The starting design is a 115-residue nanobody that sits against its target using all three CDR loops and part of its framework. The target is immunity protein 53 of a polymorphic toxin system from Hymenobacteraceae, or possibly one domain of it.

Target sequence: MSDVKERIVKQGFWFYGGSIKKGVMIKAINYDFWYETEKEEGLDMEGEVPKLNENGEMYMITWTDATFNENESFKVGNLDLESTVNLAESVVGKINWIK

Starting nanobody, numbered sequentially rather than by an antibody scheme: QVQLQESGGGLVQAGGSLRLSCAASGSTISRAITTWYRQAPGKQREWVATMLGPSRKFYASSVEGRFTLSRDNAKNTVYLQMNSLKPEDTAVYYCNLYEKFESYWGQGTQVTVSS

Here is the predicted structure of the unmutated complex.
């Protein structure tokens, strides 16, 4: 496996309960975090392989406070950026993207 | 194949309560995102609430404090407890499950709140 690589590709703000400002980032990463998490948890991987796009990447949503410090360990994402943006908005509703 | 079945809708007077269920098969809900949407006639689909994995819960401002998500892992089911219902909550409620790059929808359950 190549070295782990991550880069921030989008950042935005959202409001918890309509009033409490929070942040969110989308990172491009070179590993399938679902696959790696299940493997680390000792699940039987029976024929499963990592899922990555044509560039050897996926996009991971990172939930943050308003200063972009990570505050959630549960990871979620998709294989293309547009789908990942849509997914982030499906979780928290409206996001005001600044990047 | 992942399949979802919503239930628990019905007719209720304003101020009343309903509990919606989204039962999943072919998936483990504690490792997924389960999202409730609703759509009233003539309106766009509206996000209501999301259960993110094992514990995180998010609510639209219009339902915060009135609606509560919960989960029963043994039944592989997510619940939406809807209290203090208002006529504007009238809609078909849809459950969506997102797991490992795939999105799945149920057929919906009707909630009607009369004044």
């Amino acid at each position: 496996m190549s070295d782990v690589k991550e880069r921030i590709v989008k950042q935005g703000f959202w409001f918890y309960g309509g009033s409490i400002k929070k942040g969110v980032m989308i990172k491009a990463i070179n590993y399938d975090f679902w696959y790696e998490t299940e493997k680390e948890e000792g699940l039987d991987m029976e024929g499963e392989v990592p899922k990555l796009n044509e560039n050897g990447e996926m996009y991971m949503i990172t939930w943050t406070d308003a200063t972009f410090n990570e505050n959630e360990s549960f990871k979620v994402g998709n294989l293309d950026l547009e789908s990942t943006v849509n997914l982030a908005e499906s979780v928290v509703g409206k996001i005001n993207w600044i990047k | 194949q992942v399949q979802l079945q919503e239930s628990g809708g019905g007719l209720v007077q304003a101020g009343g309560s309903l509990r919606l269920s989204c039962a999943a098969s072919g998936s483990t809900i504690s490792r997924a995102i389960t999202t409730w949407y609703r759509q009233a006639p003539g309106k766009q689909r509206e996000w209501v609430a999301t259960m993110l994995g094992p514990s995180r819960k998010f609510y639209a401002s219009s339902v915060e404090g009135r609606f509560t998500l919960s989960r029963d892992n043994a039944k592989n089911t997510v619940y939406l407890q809807m209290n203090s219902l208002k006529p504007e909550d009238t809609a078909v409620y849809y459950c969506n499950l997102y797991e490992k790059f795939e999105s799945y929808w149920g057929q919906g359950t009707q909630v009607t709140v009369s004044s």

The binder's Ile33, Trp47, Thr50 and Phe58 gather around the target's helical Val91, while its Leu52 and Pro54 rest on the target's Phe74. From CDR3, Tyr98, Lys100 and Phe101 meet the target's Trp34. The binder's Arg31, Arg56 and Lys100 form salt bridges with the target's Glu41, Glu72 and Glu38, respectively. All structures and binding effects here are computed estimates, not measurements.

## Round 1

Problem: Give a verdict on the binder's Arg56 to Ala: tighter, looser or the same predicted binding?

Solution: Tighter. This CDR2 residue gives up its salt bridge with the target's Glu72 but stays in contact with it. The binder's Ile33 gains the target's Phe74 and its Leu52 gains Val91, though its Thr50 loses a hydrogen bond to the Ser90 backbone. Closer nonpolar packing may outweigh the lost polar bonds. This variant becomes the running best.

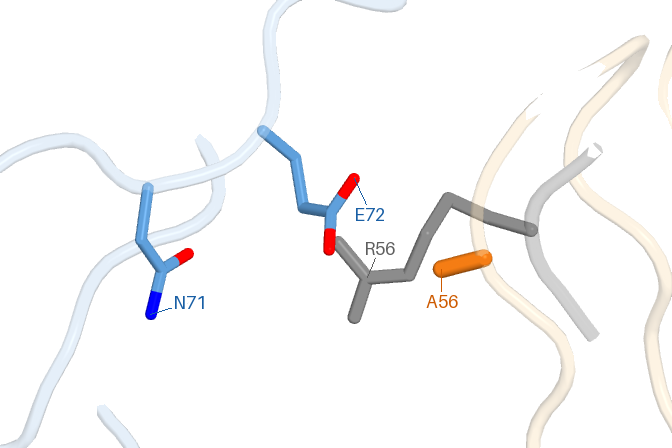
Arg56 to Ala near the target's Asn71 and Glu72, with the old side chain gray, the new one orange and target residues blue. Only one of the repeated predictions is pictured each time, with dashes for its possible hydrogen bonds; the description keeps to bonds found in a majority of the models.

## Round 2

Problem: How does Gly53 to Asp look for binding?

Solution: Poor; predicted binding deteriorates. In CDR2, Gly53 only grazes the target's Phe74. Aspartate brings a negative charge close to the target's Glu72, and the binder's Pro54 loses its contact with Phe74. Repulsion is a likely cause, and Gly53 stays.

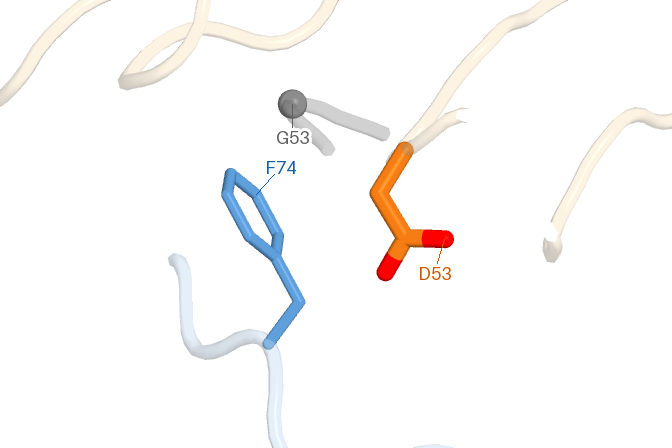
Gly53 to Asp beside the target's Phe74.

## Round 3

Problem: Is binding to the target preserved in the Tyr98 to Leu variant?

Solution: No, it is predicted to fall. The CDR3 tyrosine lies against the target's Trp34 and Leu87 and hydrogen-bonds to Asn78 and the Gly77 backbone. Leucine keeps only Leu87, and the binder's Ala56 also leaves the target's Glu72. The site appears to need the ring's reach and its hydroxyl, so Tyr98 stays.

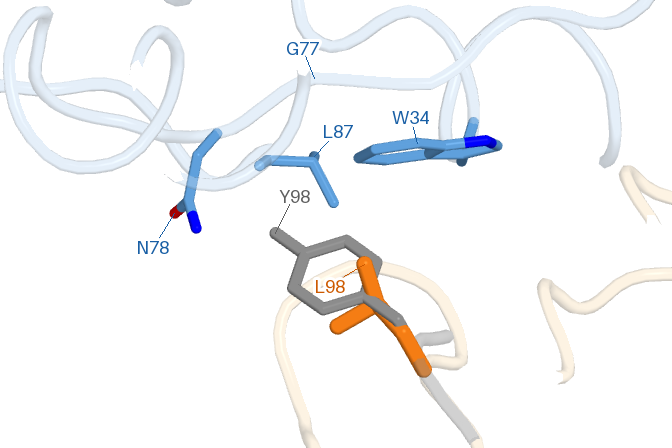
Tyr98 to Leu among the target's Trp34, Gly77, Asn78 and Leu87.

## Round 4

Problem: How is binding affected by Ala32 to Val with Phe101 to Asp?

Solution: Very negatively in the prediction, which finds no reliable binding arrangement. Ala32 in CDR1 only skims the target's Phe74, whereas Phe101 in CDR3 nestles among its Asp32, Trp34, Lys51, Met58, Asn78 and Leu79. Putting a carboxylate in this partly hydrophobic pocket, near Asp32, is plausibly costly, but the valine may contribute. Neither mutation is kept.

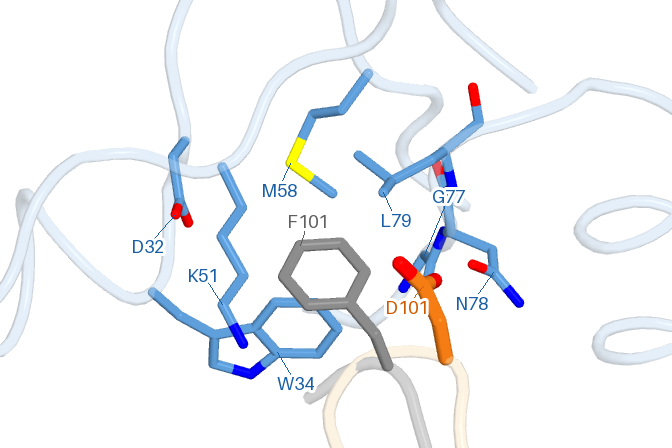
Phe101 to Asp, with the variant overlaid on the earlier pose, amid the target's Asp32, Trp34, Lys51, Met58, Asn78 and Leu79.

## Round 5

Problem: Should a variant with Pro54 to Gly and Ala56 to Gly bind worse than the running best?

Solution: No, it is expected to bind about the same. Pro54 rests on the target's Phe74 and Ala56 on its Glu72, contacts that become faint with glycines. The binder's Leu52 trades the target's Val91 for Glu72. This stretch of CDR2 seems to tolerate trimming, but the running best is unchanged.

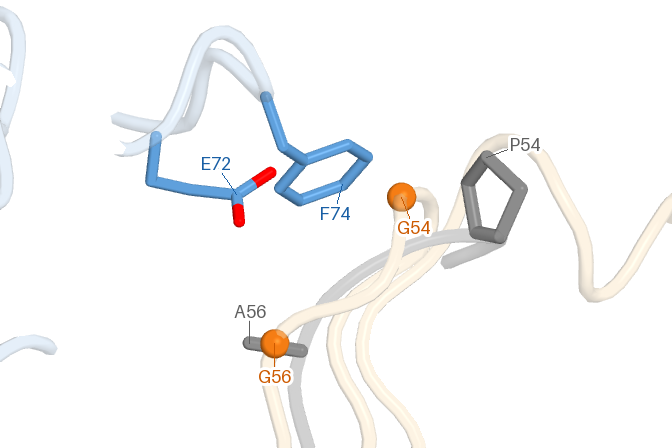
Pro54 to Gly and Ala56 to Gly beside the target's Glu72 and Phe74.

## Round 6

Problem: Give a verdict on Tyr59 to Arg with Lys100 to Ser: tighter, looser or the same?

Solution: Much looser by prediction, with no dependable placement on the target. Tyr59 in CDR2 only brushes the target's Tyr16 and Gly17. Lys100 in CDR3 lies along the target's Trp34 and pairs with its Glu38, a job for which serine lacks both length and charge. That loss may matter, but this round cannot apportion blame. Both mutations are dropped.

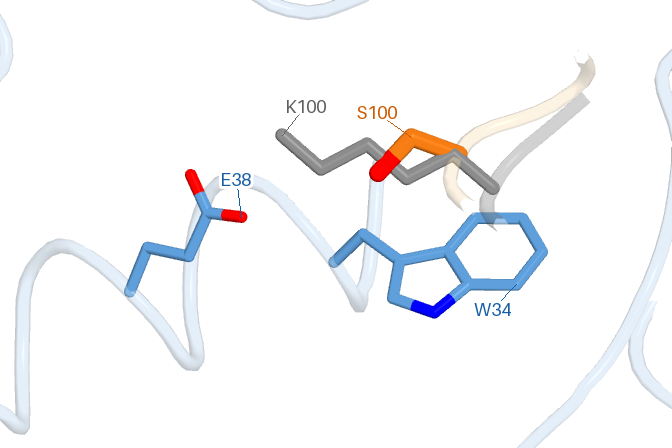
Lys100 to Ser near the target's Trp34 and Glu38.

## Round 7

Problem: How does Tyr59 to Asp with Phe101 to Tyr look for binding?

Solution: Unfavorable; modelled binding weakens. Asp59 stays marginal to the target's Tyr16 and Gly17. Tyr101 keeps most of phenylalanine's packing and hydrogen-bonds to the target's Asp32 and Lys51 backbone. The contacts do not explain the decline, and either mutation could be responsible. Neither is kept.

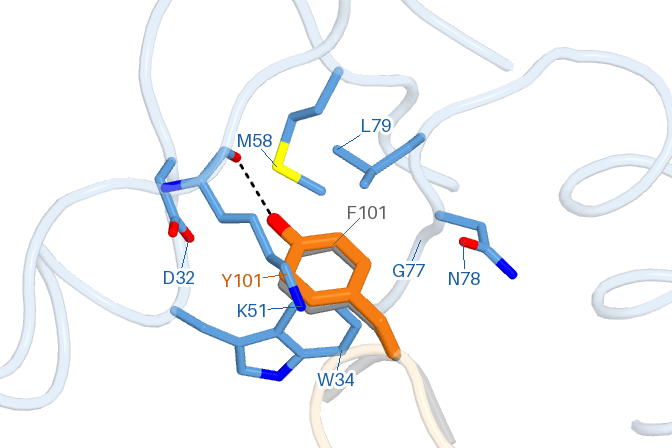
Phe101 to Tyr among the target's Asp32, Trp34, Lys51, Met58, Asn78 and Leu79.

## Round 8

Problem: Is binding preserved with Tyr59 to Arg alone?

Solution: No, predicted binding is reduced, so Tyr59 stays. Arginine turns a faint contact into a hydrogen bond with the target's Tyr16, while the binder's Ala56 loses the target's Glu72, which hardly explains the result. The drop is smaller than in round 6, suggesting that Lys100 to Ser does additional harm there.

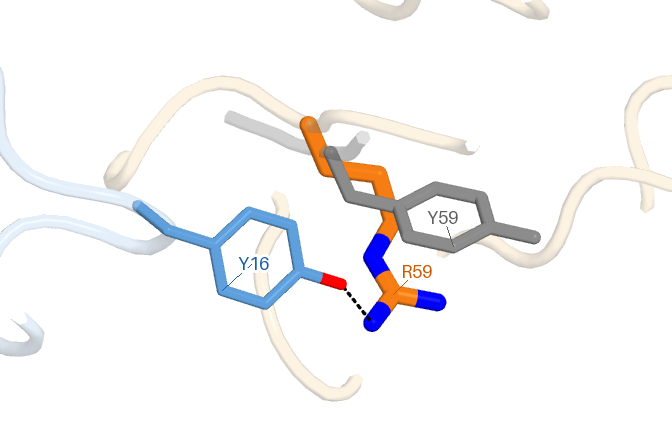
Tyr59 to Arg beside the target's Tyr16.

## Round 9

Problem: How is binding affected by Ile33 to Leu?

Solution: Hardly at all, as computed. Either CDR1 side chain meets the target's Phe74, Val76 and Val91, although the binder's Pro54 loses Phe74 in the variant. This hydrophobic patch seems to accept either isomer. The running best keeps Ile33.

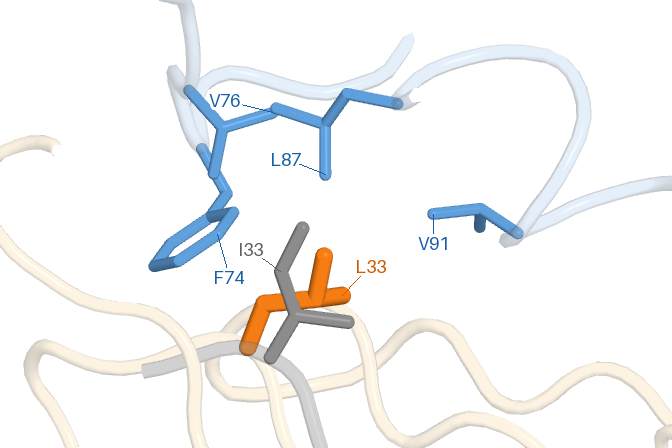
Ile33 to Leu against the target's Phe74, Val76, Leu87 and Val91.

## Round 10

Problem: Should the variant with Tyr59 to Met and Phe101 to Asn bind worse than the running best?

Solution: Yes, it is predicted to bind worse. Met59 remains at the fringe of the target's Tyr16 and Gly17. Asn101 holds the target's Trp34 and Asn78 but loses Asp32, Lys51, Met58 and Leu79, and the binder's Ala56 leaves Glu72. An underfilled pocket is a plausible cause, though the mutations are not separated. Both are discarded.

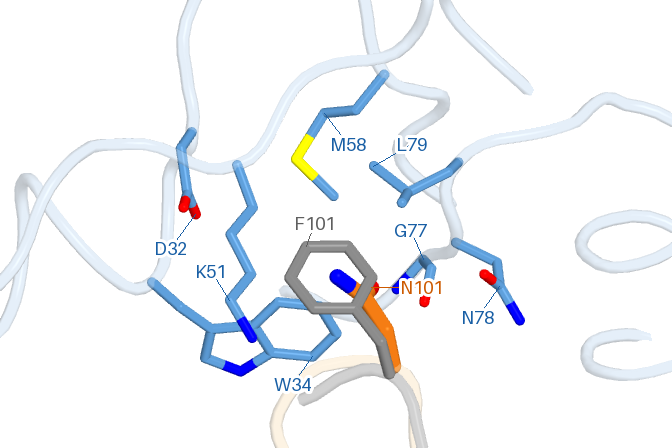
Phe101 to Asn among the target's Asp32, Trp34, Lys51, Met58, Asn78 and Leu79.

## Round 11

Problem: Give a verdict on Phe58 to Trp: tighter, looser or the same?

Solution: Tighter, the prediction says. The CDR2 phenylalanine contacts the target's Trp14 and Tyr16, on strands, and its helical Val91 and Val92. Tryptophan keeps these and also reaches Trp63. The larger ring probably fills this hydrophobic site better, even though the binder's Leu52 loses Val91 and its Ala56 loses Glu72. Trp58 joins Ala56 in the running best.

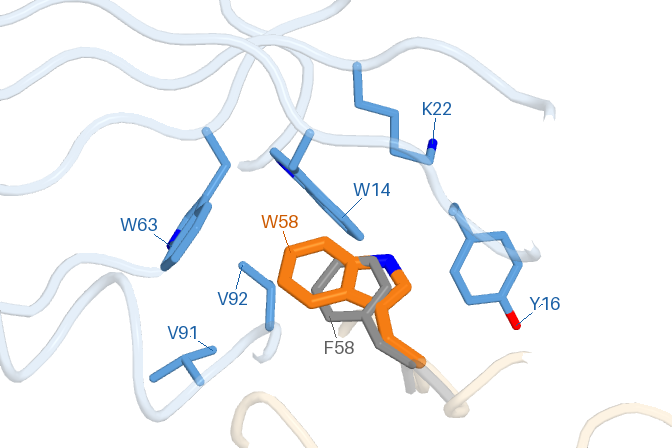
Phe58 to Trp among the target's Trp14, Tyr16, Trp63, Val91 and Val92.

## Round 12

Problem: How does Pro54 to Gly with Glu99 to Arg look for binding?

Solution: Poor; computed binding declines. In CDR3, Glu99 has no lasting target contact, whereas arginine forms a salt bridge with the target's Glu38. Gly54, however, loses proline's contact with the target's Phe74. Lost packing or a floppier loop may outweigh the bridge, although Gly54 is tolerated in the round 5 pairing. Neither mutation is adopted here.

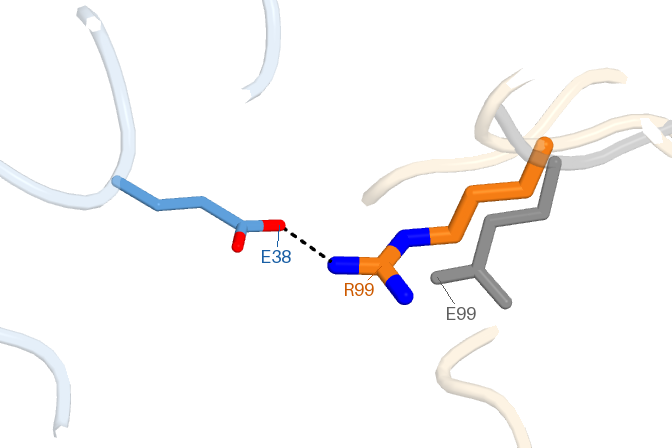
Glu99 to Arg near the target's Glu38.

## Round 13

Problem: Is binding preserved in the Glu102 to Asn variant?

Solution: Yes, essentially preserved in the prediction. Neither side chain at this CDR3 position engages the target consistently, which probably explains why removing the charge matters little. Glu102 stays.

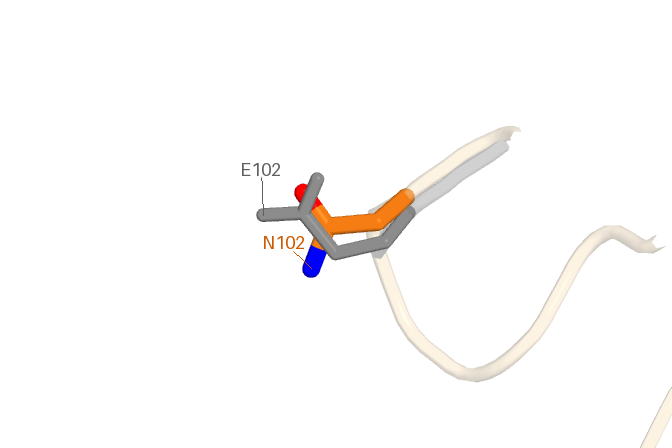
Glu102 to Asn, with no target residue close enough to show.

## Round 14

Problem: How is binding affected by Glu99 to Arg with Glu102 to Asn?

Solution: It isn't, really, as modelled. Arg99 gains contact with the target's Trp34 and a salt bridge to its Glu38, while Asn102 remains out of contact. These attractive-looking additions bring no clear benefit, and the running best stands.

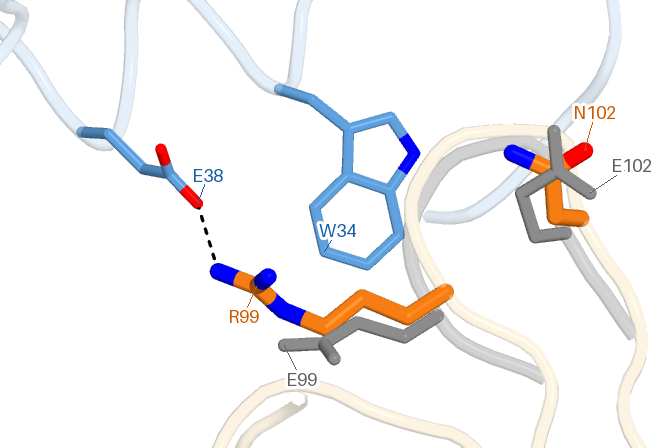
Glu99 to Arg and Glu102 to Asn, shown with the target's Trp34 and Glu38.

## Round 15

Problem: Should the variant with Leu52 to Ser and Tyr98 to Leu bind worse than the running best?

Solution: Yes, far worse by prediction, with no trustworthy docked structure. Leu52 in CDR2 lies against the target's Trp63, Glu72 and Phe74, while Tyr98 contacts its Gly77, Asn78 and Leu87. Leu98 is already unfavorable in round 3, and a small polar serine may weaken another part of the interface as well. Both mutations are rejected.

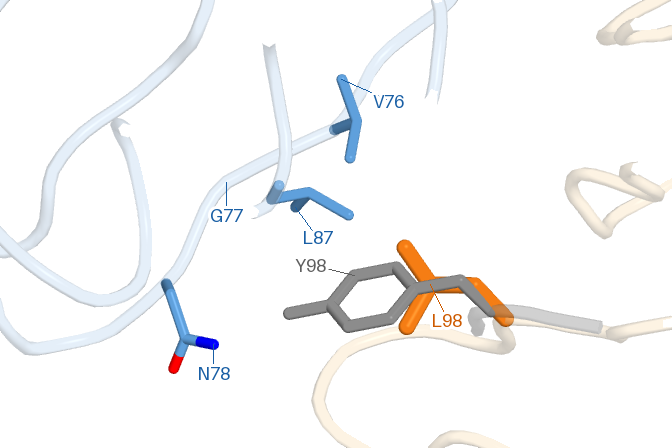
Tyr98 to Leu near the target's Val76, Gly77, Asn78 and Leu87.

## Round 16

Problem: Give a verdict on Thr28 to Asp with Glu99 to Arg: tighter, looser or the same?

Solution: Tighter, as predicted for the pair. Arg99 again lies against the target's Trp34 and bridges to Glu38, while the binder's Trp47 loses the target's Gly93. Position 28 in CDR1 makes no sustained contact before or after. Arginine suits this acidic helix, but its other pairings bring no gain, so the contacts do not fully explain the improvement and neither mutation earns sole credit. Both enter the running best.

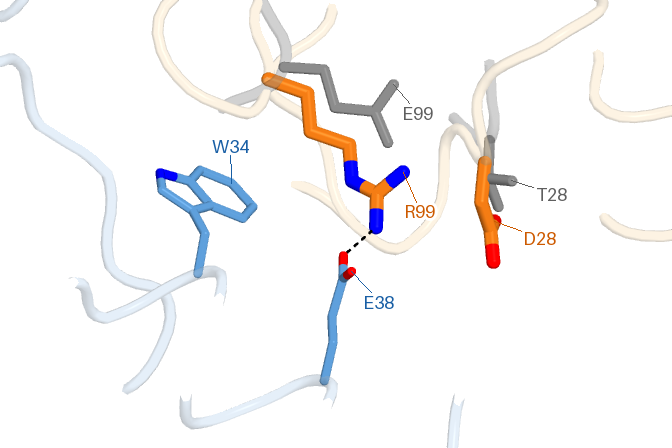
Glu99 to Arg and Thr28 to Asp, shown with the target's Trp34 and Glu38.

## Round 17

Problem: How does Ser55 to Tyr look for binding?

Solution: Unpromising; predicted binding falls. The CDR2 serine hydrogen-bonds to the target's Glu72, and tyrosine exchanges that bond for contact with Phe74. A small donor seems to suit this loop better than a bulky ring. Ser55 stays.

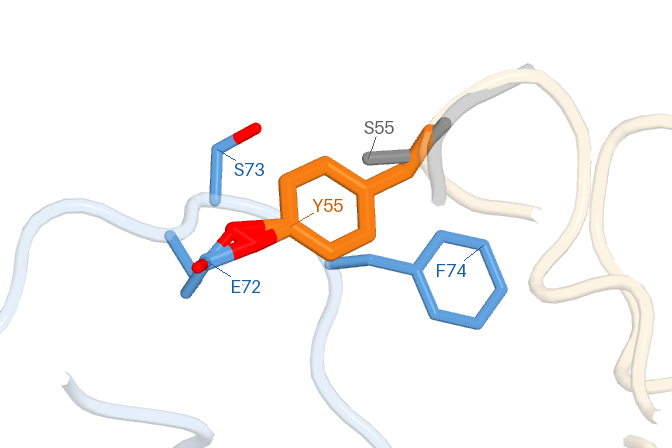
Ser55 to Tyr beside the target's Glu72, Ser73 and Phe74.

## Round 18

Problem: Is binding preserved when Glu102 to Asn is made in the current running best?

Solution: Yes, it is expected to be about the same. Position 102 again has no persistent contact with either side chain. The binder's Tyr98 picks up the target's Val76 without evident benefit, and Glu102 is retained.

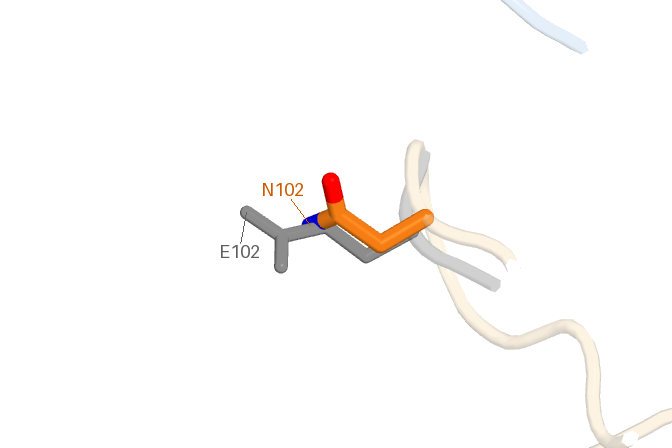
Glu102 to Asn, with no target residue near enough to be drawn.

## Round 19

Problem: How is binding affected by Tyr59 to Asn?

Solution: Very little, in the prediction. Tyr59's backbone hydrogen bond to the target's Tyr16 gives way to a faint contact. The binder's Trp47 gains the target's Gly93 and its Leu52 gains Trp63, while its Trp58 loses Val91. These shifts may cancel out, and Tyr59 stays.

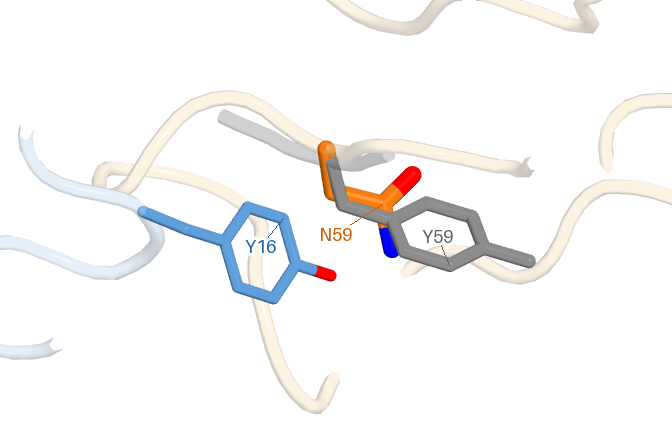
Tyr59 to Asn beside the target's Tyr16.

## The overall best

The best design comes from round 16 and carries Thr28 to Asp, Arg56 to Ala, Phe58 to Trp and Glu99 to Arg. It is predicted to bind far better than the start, with a confidently modelled interface.

Final sequence: QVQLQESGGGLVQAGGSLRLSCAASGSDISRAITTWYRQAPGKQREWVATMLGPSAKWYASSVEGRFTLSRDNAKNTVYLQMNSLKPEDTAVYYCNLYRKFESYWGQGTQVTVSS

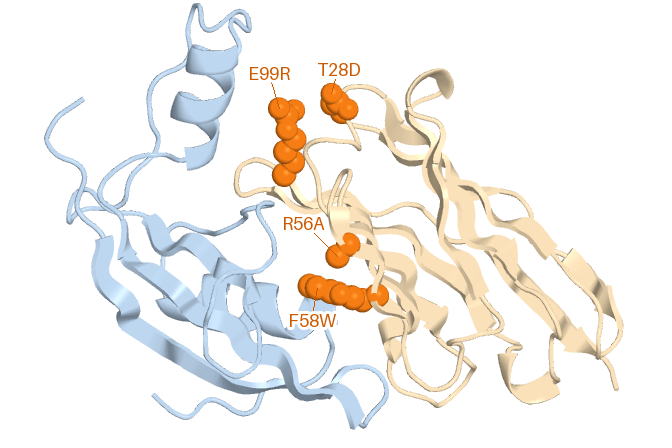
The final complex, with the target pale blue, the binder pale orange and the side chains that differ from the start as orange spheres.

## What this target wants

The predictions favor a large aromatic at binder position 58, with tryptophan spanning the target's Trp14, Tyr16, Trp63, Val91 and Val92. The binder's Trp47, Thr50, Leu52 and an isoleucine or leucine at 33 extend the interface across the target's Val91, Val76 and Phe74.

In CDR3, they favor Tyr98, which combines packing with hydrogen bonds to the target's Gly77 and Asn78, and Phe101 in the pocket by Trp34, Met58 and Leu79. Long, positive side chains at binder positions 31, 99 and 100 complement the target's Glu41 and Glu38. The evidence for 99, 100 and 101 comes from paired mutations, including Arg99's gain alongside Asp28, and position 31 is untested.

Near the target's Glu72, the predictions favor small binder residues: Gly53, Ser55 and Ala56. They disfavor an acid at 53, a bulky ring at 55, leucine at 98 and arginine at 59, while position 102 accepts glutamate or asparagine. An extra hydrogen bond or salt bridge does not by itself ensure tighter predicted binding.